# Reading a Helix Against an Acidic, Oily Groove: A Minibinder for a Putative Plasmid Stabilization Protein

Let's begin with the surface. The target is a putative plasmid stabilization system protein from Treponema primitia, possibly just one domain of it, and here is the chain.

Target sequence: MRKIIWAKHGENAFDNILKYIIENSGSINASKVYDEIIGKIELLKSERVTTRKSQELLEIGINDVFEINVKPWKIYYKILNNNKLISIQYILDTRRNIEEVLLNLVIENKI

The patch that the binder covers is mostly helical. It has an oily floor, L18, I22, A30 and I38, with Y34 beside it. Around that sit the acids E11, D15, E23 and D35, the lysine K19, and the small polar residues S27 and S31. Two strand residues, I4 and W6, complete the site.

The binder is a 77-residue minibinder.

Starting sequence: MSDKEFKELLKKNEKLLKELFKKGKEIDESEFRKLKFQSMISDDIIKKASEDPKKRKKYEKEAKENYEFLKKAKESQ

Modelled complex:
Amino acid sequence: MRKIIWAKHGENAFDNILKYIIENSGSINASKVYDEIIGKIELLKSERVTTRKSQELLEIGINDVFEINVKPWKIYYKILNNNKLISIQYILDTRRNIEEVLLNLVIENKI
Amino acid sequence: MSDKEFKELLKKNEKLLKELFKKGKEIDESEFRKLKFQSMISDDIIKKASEDPKKRKKYEKEAKENYEFLKKAKESQ
């Protein structure tokens, strides 16, 4: 069974999403989003679960980042420690320009 | 409920969060993350209730739901 850890920028992204939804849509909607995102991440505890690599990151030379989706969110993660560790790298709203957001994260060494 | 009762409920929620936060930090990062999220909700309820008293009944429902969640979480520790 894999362990889940959160990289700094992944944790910050999740916190920012939750704070925004709490403020603009209320705590019920924020709790729903929390549960949906956490629920998808929990699937990654199984060593037999593998999702596709991020195509957008592959196109700019990053080949070790995977994605799992819960609409409208994409969750980016790395598989580490010989398939024993998942590191949550970032969460983004796919209604934004995904390529622009990911490129900025790479330039800033955040993913 | 009365203004006094509502303020007491918010104070109970803050106390429960503080107690759970201490234990969660000692035990499990997953529980700590959930508590951090509940703290964000509690902070927002306090802010909005002070800014817009007319919507008080909406915030009462949210505060009661937050209290029941925290109480249940404490019972499971």

Its second helix does most of the work. F37 packs against L18, I22, A30, S31 and Y34 of the target, and I41 against I22 and S27. R33, K34 and K36 form salt bridges with target acids. This starting design is our first reference. Every structure and every outcome I describe comes from computation, not from a laboratory measurement.

As we go, try to guess each result from the substitution alone.

## K48S

We start near the end of helix 2, where binder lysine K48 becomes serine. The calculation disfavors this mutant relative to the reference. In the reference, the K48 side chain hydrogen-bonds to the backbone of target residues I22 and E23, and also packs against E23. S48 has no lasting contact with the target. Serine is short and uncharged, so it probably cannot replace what the lysine did. There are knock-on changes too: F37 loses I22, while D44 trades I22 for S27. The starting design remains the reference.

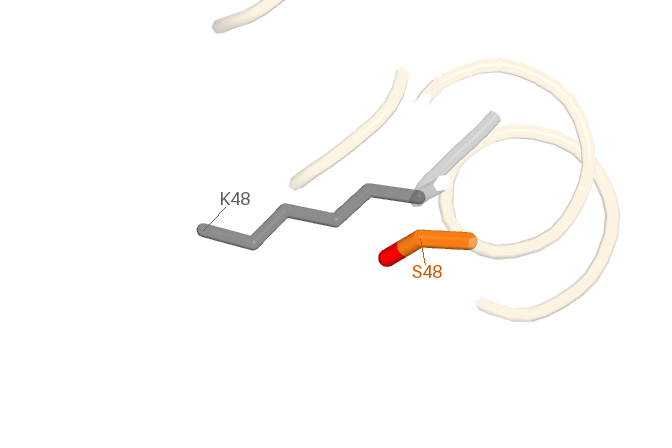
K48S, with the old side chain in gray and the new one in orange; no target residue, which would be blue, is close enough to be drawn. In every panel, a dashed line is a polar contact in that particular model; some don't hold up in repeat predictions, and the text doesn't count them.

## I41W

One turn or so back along helix 2, binder residue I41 becomes tryptophan. The predicted effect is strongly negative. I41 sits against I22 and S27 of the target; W41 leaves both and merely grazes W6, and the whole binder is modelled in a different pose. A plausible reading is that the indole is too bulky for a space that isoleucine fills. The reference does not change.

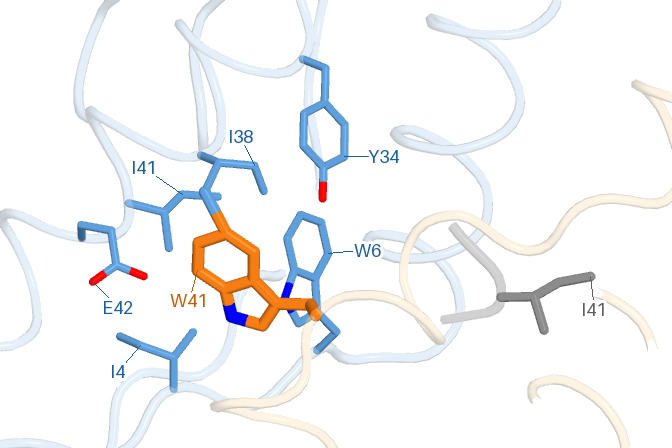
I41W, the old binder laid onto the new pose, with target residues I4, W6, Y34, I38, I41 and E42.

## R33L + M40Y + E62T

Now three substitutions together: R33L and M40Y on helix 2, and E62T on helix 3. By the model, this mutant is much less likely to bind than the reference. In the reference, R33 packs on W6 and F14 of the target and forms a salt bridge with E11. M40 lies against D15 and K19, and E62 only brushes S27. For the mutant, the model finds no pose it can trust, so the new contacts can't be read. Leucine has no charge to offer E11, which may be part of the problem, but the three changes can't be separated. We keep the starting design.

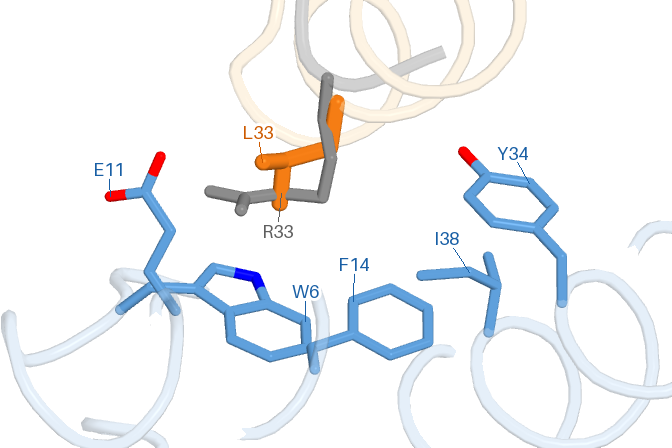
R33L, from the mutant R33L + M40Y + E62T, with target residues W6, E11, F14, Y34 and I38.

## K36L + F37L + E62D

The next mutant changes two neighbors on helix 2, K36L and F37L, and adds E62D on helix 3. It is predicted to be very harmful. Before the change, K36 bridges two target acids, E11 and D15, while F37 fills the oily area formed by L18, I22, A30, S31 and Y34. Once again the prediction yields no reliable pose. The mutant gives up a positive charge facing acids and an aromatic ring facing an oily surface, and either loss could plausibly hurt. Which one matters more, this mutant can't tell us. The reference stands.

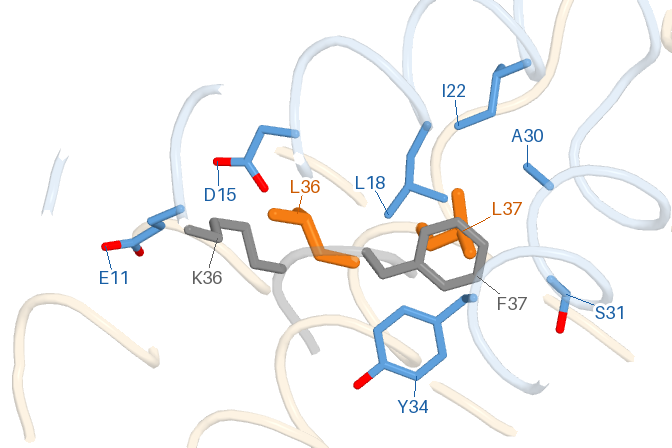
K36L and F37L, from the mutant K36L + F37L + E62D, with target residues E11, D15, L18, I22, A30, S31 and Y34.

## K34W + F37V + K48F

Here are three more on helix 2: K34W, F37V and K48F. The calculation disfavors the combination by a wide margin. In the reference, K34 packs on target Y34, hydrogen-bonds to it through its own backbone, and forms a salt bridge with D35. F37 and K48 hold the contacts we have already met. None of the replacements can be placed dependably. Two positive charges have gone from beside an acidic surface, a likely cost, though valine for phenylalanine also removes bulk and a ring. The blame stays shared, and the reference stays put.

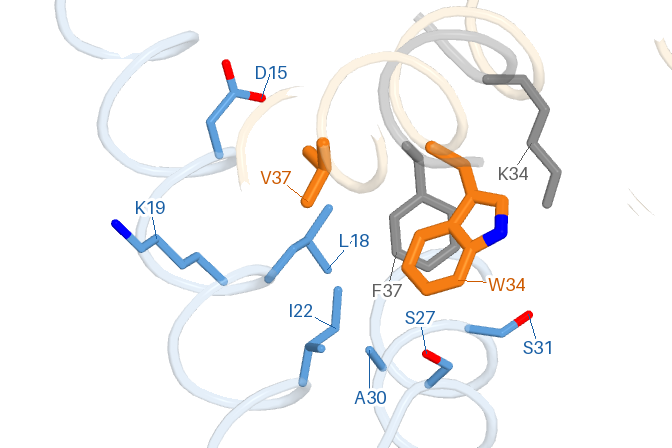
K34W and F37V, from the mutant K34W + F37V + K48F, with target residues D15, L18, K19, I22, S27, A30 and S31.

## E31Q + M40L + D44N

This mutant carries three mild helix 2 substitutions: E31Q, M40L and D44N. It is more likely to bind than the reference, by the model, and so it becomes the new reference. Position 31 has no steady contact with the target before or after. At 40, methionine packs on D15 and K19, whereas leucine packs on L18 and K19. At 44, asparagine keeps the contact with I22 that aspartate had. Elsewhere, R33 gains Y34 and E62 now packs on S27, yet K48 loses its hydrogen bonds to the backbone of I22 and E23. The oily match between L40 and L18 may help, but no single substitution has earned the credit.

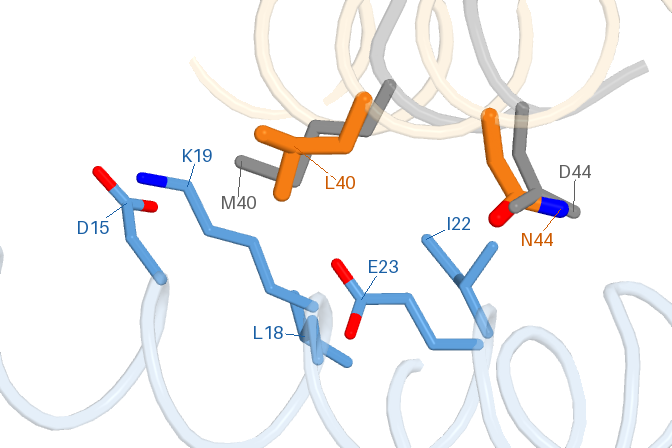
M40L and D44N, from the mutant E31Q + M40L + D44N, with target residues D15, L18, K19, I22 and E23.

## I41M

Back to binder position 41, now with methionine, against the new reference. The predicted effect is negative. What's curious is that the listed contacts are identical: M41 packs on I22 and S27 of the target, just as I41 does. The contacts therefore don't explain the result. All we can say is that touching the right residues isn't the whole story. The reference is unchanged.

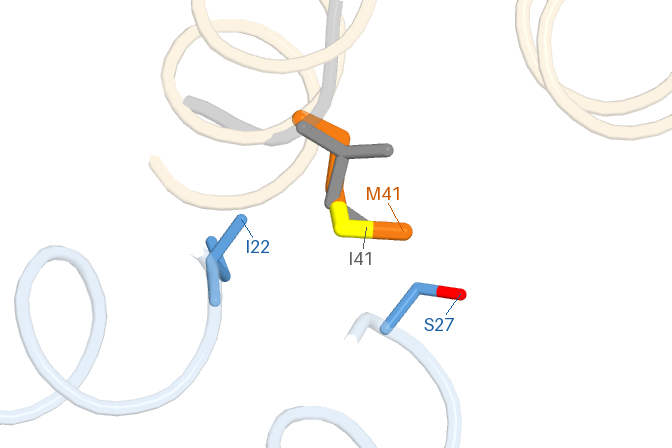
I41M, with target residues I22 and S27.

## E29L + K34I + F37M

Three helix 2 positions change at once: E29L, K34I and F37M. This mutant is predicted to be far less likely to bind than the reference. In the reference, E29 hydrogen-bonds to W6 of the target, K34 packs on Y34 and bonds to it through its backbone, and F37 covers its usual oily patch. The mutant has no trustworthy pose. Leucine at 29 cannot make a side-chain hydrogen bond, a possible contributor, but the three effects are tangled together. We go on with the same reference.

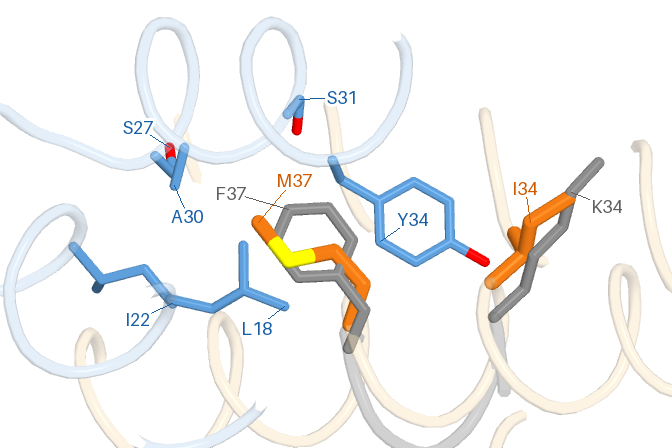
K34I and F37M, from the mutant E29L + K34I + F37M, with target residues L18, I22, S27, A30, S31 and Y34.

## I41Q

Position 41 again, this time with glutamine. The calculation strongly disfavors it. Q41 still packs on I22 and picks up a hydrogen bond to target S31, but it loses S27, and over on helix 3, E62 stops packing on S27 as well. The likely trouble is a polar side chain set against oily I22, a mismatch that one new hydrogen bond doesn't appear to repay. The isoleucine stays.

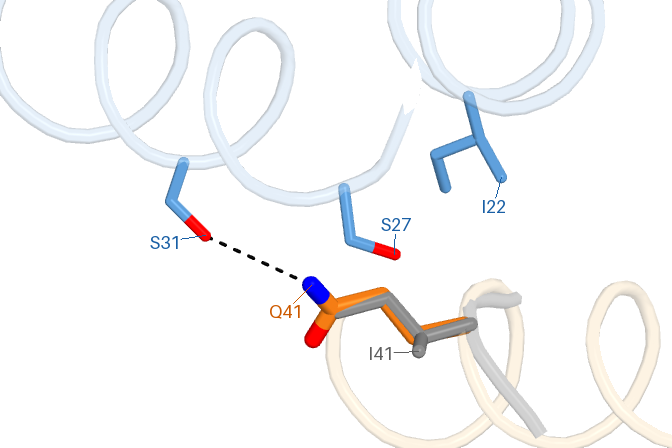
I41Q, with target residues I22, S27 and S31.

## I41R

And what about arginine at 41? The substitution is predicted to be very harmful. R41 only skims I22 and S27. Around it, K36 loses its salt bridge with target E11 and packs on D15, L40 swaps K19 for D15, and K34 no longer packs on Y34. A charged side chain probably pays a price for sitting where an oily one was. The reference holds.

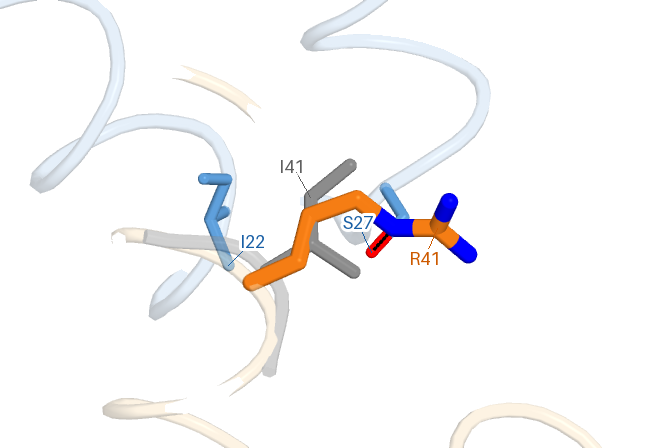
I41R, with target residues I22 and S27.

## E62Q

We move to helix 3, where binder residue E62 becomes glutamine, a side chain of nearly the same size without the charge. Even so, the model considers this mutant much less likely to bind than the reference. E62 packs on target S27 and hydrogen-bonds to both its side chain and its backbone. Q62 has only glancing contact with G26 and S27, and R33 stops packing on Y34. Losing those hydrogen bonds is the probable reason. E62 remains.

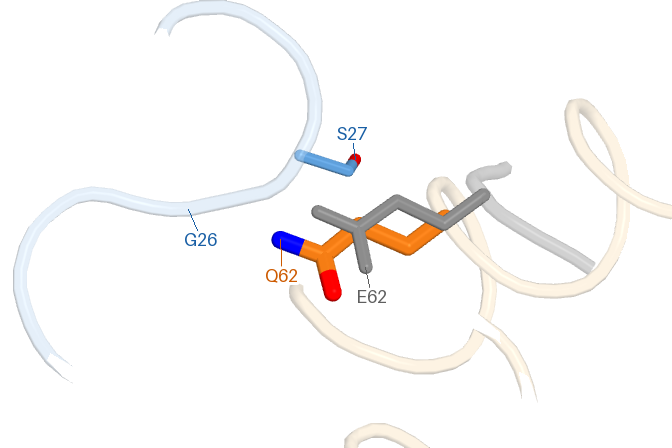
E62Q, with target residues G26 and S27.

## D3E + G24A + K64E

These three substitutions lie away from the target: D3E and G24A on helix 1, and K64E on helix 3. The combination is disfavored by the calculation. None of the three positions has a steady target contact, before or after. The one recorded change is that E62 no longer packs on S27, which is too little to explain the outcome with any confidence. The reference carries on.

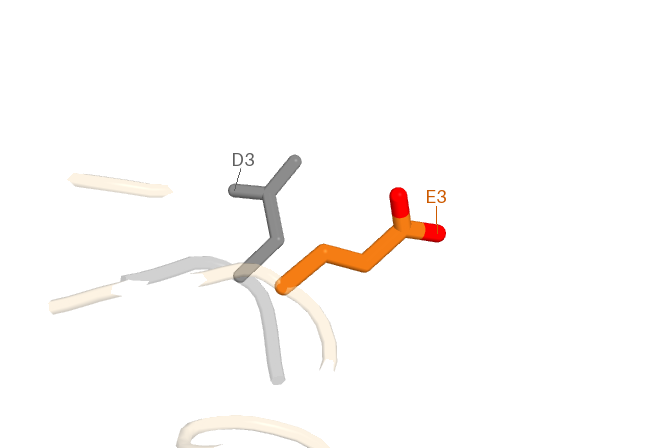
D3E, from the mutant D3E + G24A + K64E; no target residue is close enough to be drawn.

## F37M

Methionine at binder position 37 returns, now on its own. The predicted effect is strongly negative. M37 still packs on all five target residues that F37 touched: L18, I22, A30, S31 and Y34. N44 even gains E23, though E62 loses its packing on S27. What methionine cannot supply is an aromatic ring, and that is a reasonable, unproven explanation. The phenylalanine stays in the reference.

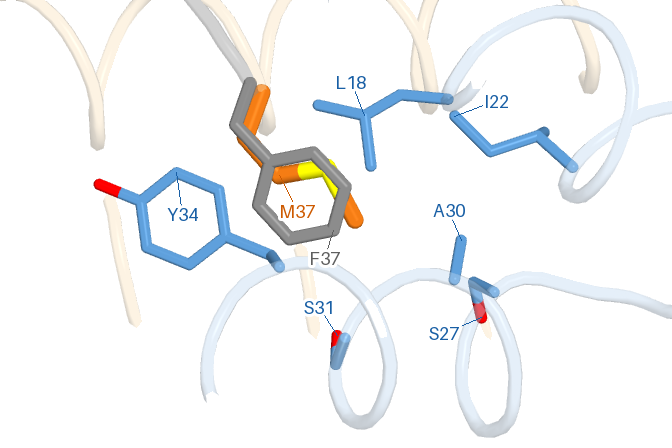
F37M, with target residues L18, I22, S27, A30, S31 and Y34.

## E29R + K58D + E62F

This mutant reverses the charge at two positions, E29R on helix 2 and K58D on helix 3, and puts an aromatic ring at a third, E62F. It is far less likely to bind than the reference, by the model. In the reference, E29 hydrogen-bonds to target W6, K58 brushes G26, and E62 holds S27. No dependable pose emerges for the mutant. Phenylalanine can't form the side-chain hydrogen bonds that E62 makes, which may contribute, but the other two changes could matter just as much. Nothing is carried forward.

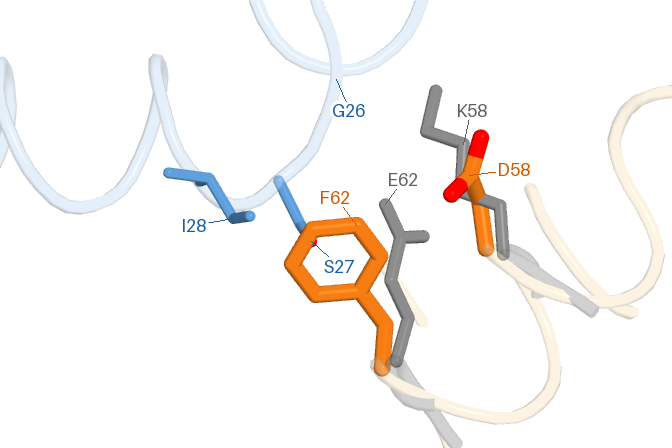
K58D and E62F, from the mutant E29R + K58D + E62F laid onto the earlier design's pose, with target residues G26, S27 and I28.

## F32H + K34F + L40K

All three of these are on helix 2: F32H, K34F and L40K. The combination is predicted to be very harmful. F32 only grazes target E11, and H32 has no steady contact. F34 keeps both the packing on Y34 and the backbone hydrogen bond. The clearest change is at 40, where lysine packs on D15 and gives up L18 and K19; R33 also loses Y34. Trading an oily side chain for a charged one beside L18 is a plausible cost, though it isn't isolated here. The reference is kept.

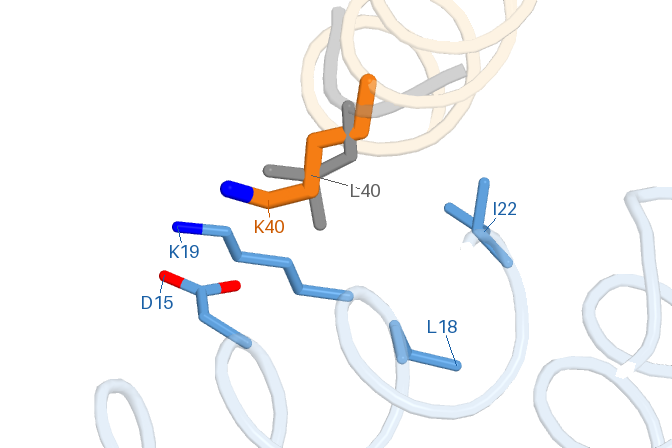
L40K, from the mutant F32H + K34F + L40K, with target residues D15, L18, K19 and I22.

## I27M

Now a loop residue just before helix 2: binder I27 becomes methionine. The calculation favors this mutant over the reference, and it takes over that role. Position 27 has no steady target contact with either side chain. L40 gains D15, but K36 loses its salt bridge with E11 and E62 loses its packing on S27. On balance, the contacts don't explain the gain.

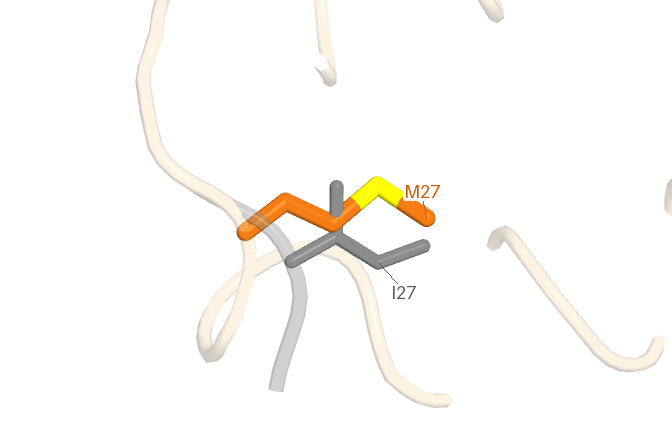
I27M; no target residue is close enough to be drawn.

## D3E + F6L + K36R

Two helix 1 substitutions, D3E and F6L, join K36R on helix 2. The mutant is less likely to bind than the reference, by the model. That may surprise you, because R36 forms salt bridges with both E11 and D15 of the target, where K36 reaches only D15, and R33 gains F14. Positions 3 and 6 have no steady target contact in either version. The contacts look richer and the prediction is worse, so they don't supply the reason. The reference remains as it was.

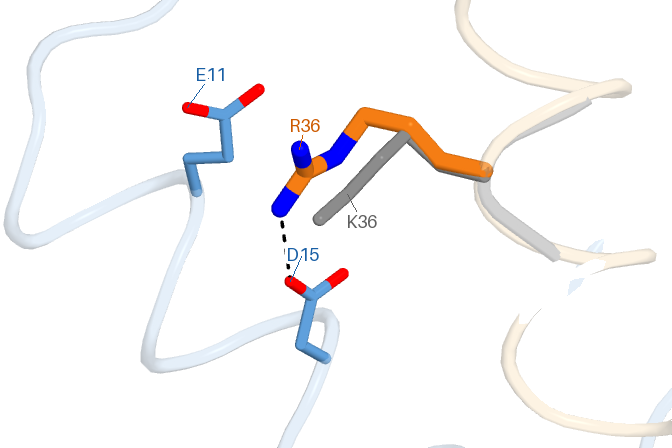
K36R, from the mutant D3E + F6L + K36R, with target residues E11 and D15.

## The Design That Remains

The best design overall is the I27M mutant, which also carries E31Q, M40L and D44N. It is predicted to be far better than the starting design, and its interface is modelled with confidence.

Final sequence: MSDKEFKELLKKNEKLLKELFKKGKEMDESQFRKLKFQSLISDNIIKKASEDPKKRKKYEKEAKENYEFLKKAKESQ

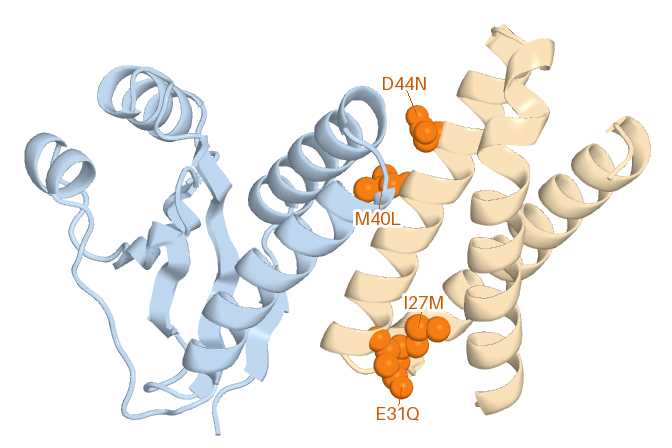
The whole final complex, target in pale blue and binder in pale orange, with the side chains that differ from the start as orange spheres.

## What This Target Wants From a Binder

The predictions favor one helix laid along the patch, with an oily center and charged edges. The best-supported position is 41. Isoleucine, against I22 and S27, outranks tryptophan, methionine, glutamine and arginine, each tried alone. At 37, phenylalanine is favored over L18, I22, A30, S31 and Y34. Methionine fails there alone, and leucine and valine fail only in company. At 62, the predictions favor glutamate near S27. Glutamine alone is strongly disfavored, while threonine, aspartate and phenylalanine were tested only in combinations.

Other lessons are softer. Leucine at 40, beside L18, came in with a favored group; tyrosine and lysine there sat in disfavored ones. Positive charges at 33 and 36 suit E11 and D15, but R33L and K36L were never tested alone, and K36R shows that extra salt bridges need not improve the prediction. E29 and K34, near W6 and Y34, are best left alone on present evidence, again from mixed mutants. K48 is ambiguous: serine was disfavored, yet a better-ranked design lost that lysine's hydrogen bonds.

What do the predictions advise against? Polar, charged or oversized side chains at 41, loss of the ring at 37, and loss of the acid at 62. And keep an eye on residues that never touch the target: I27M moved the prediction without any contact of its own.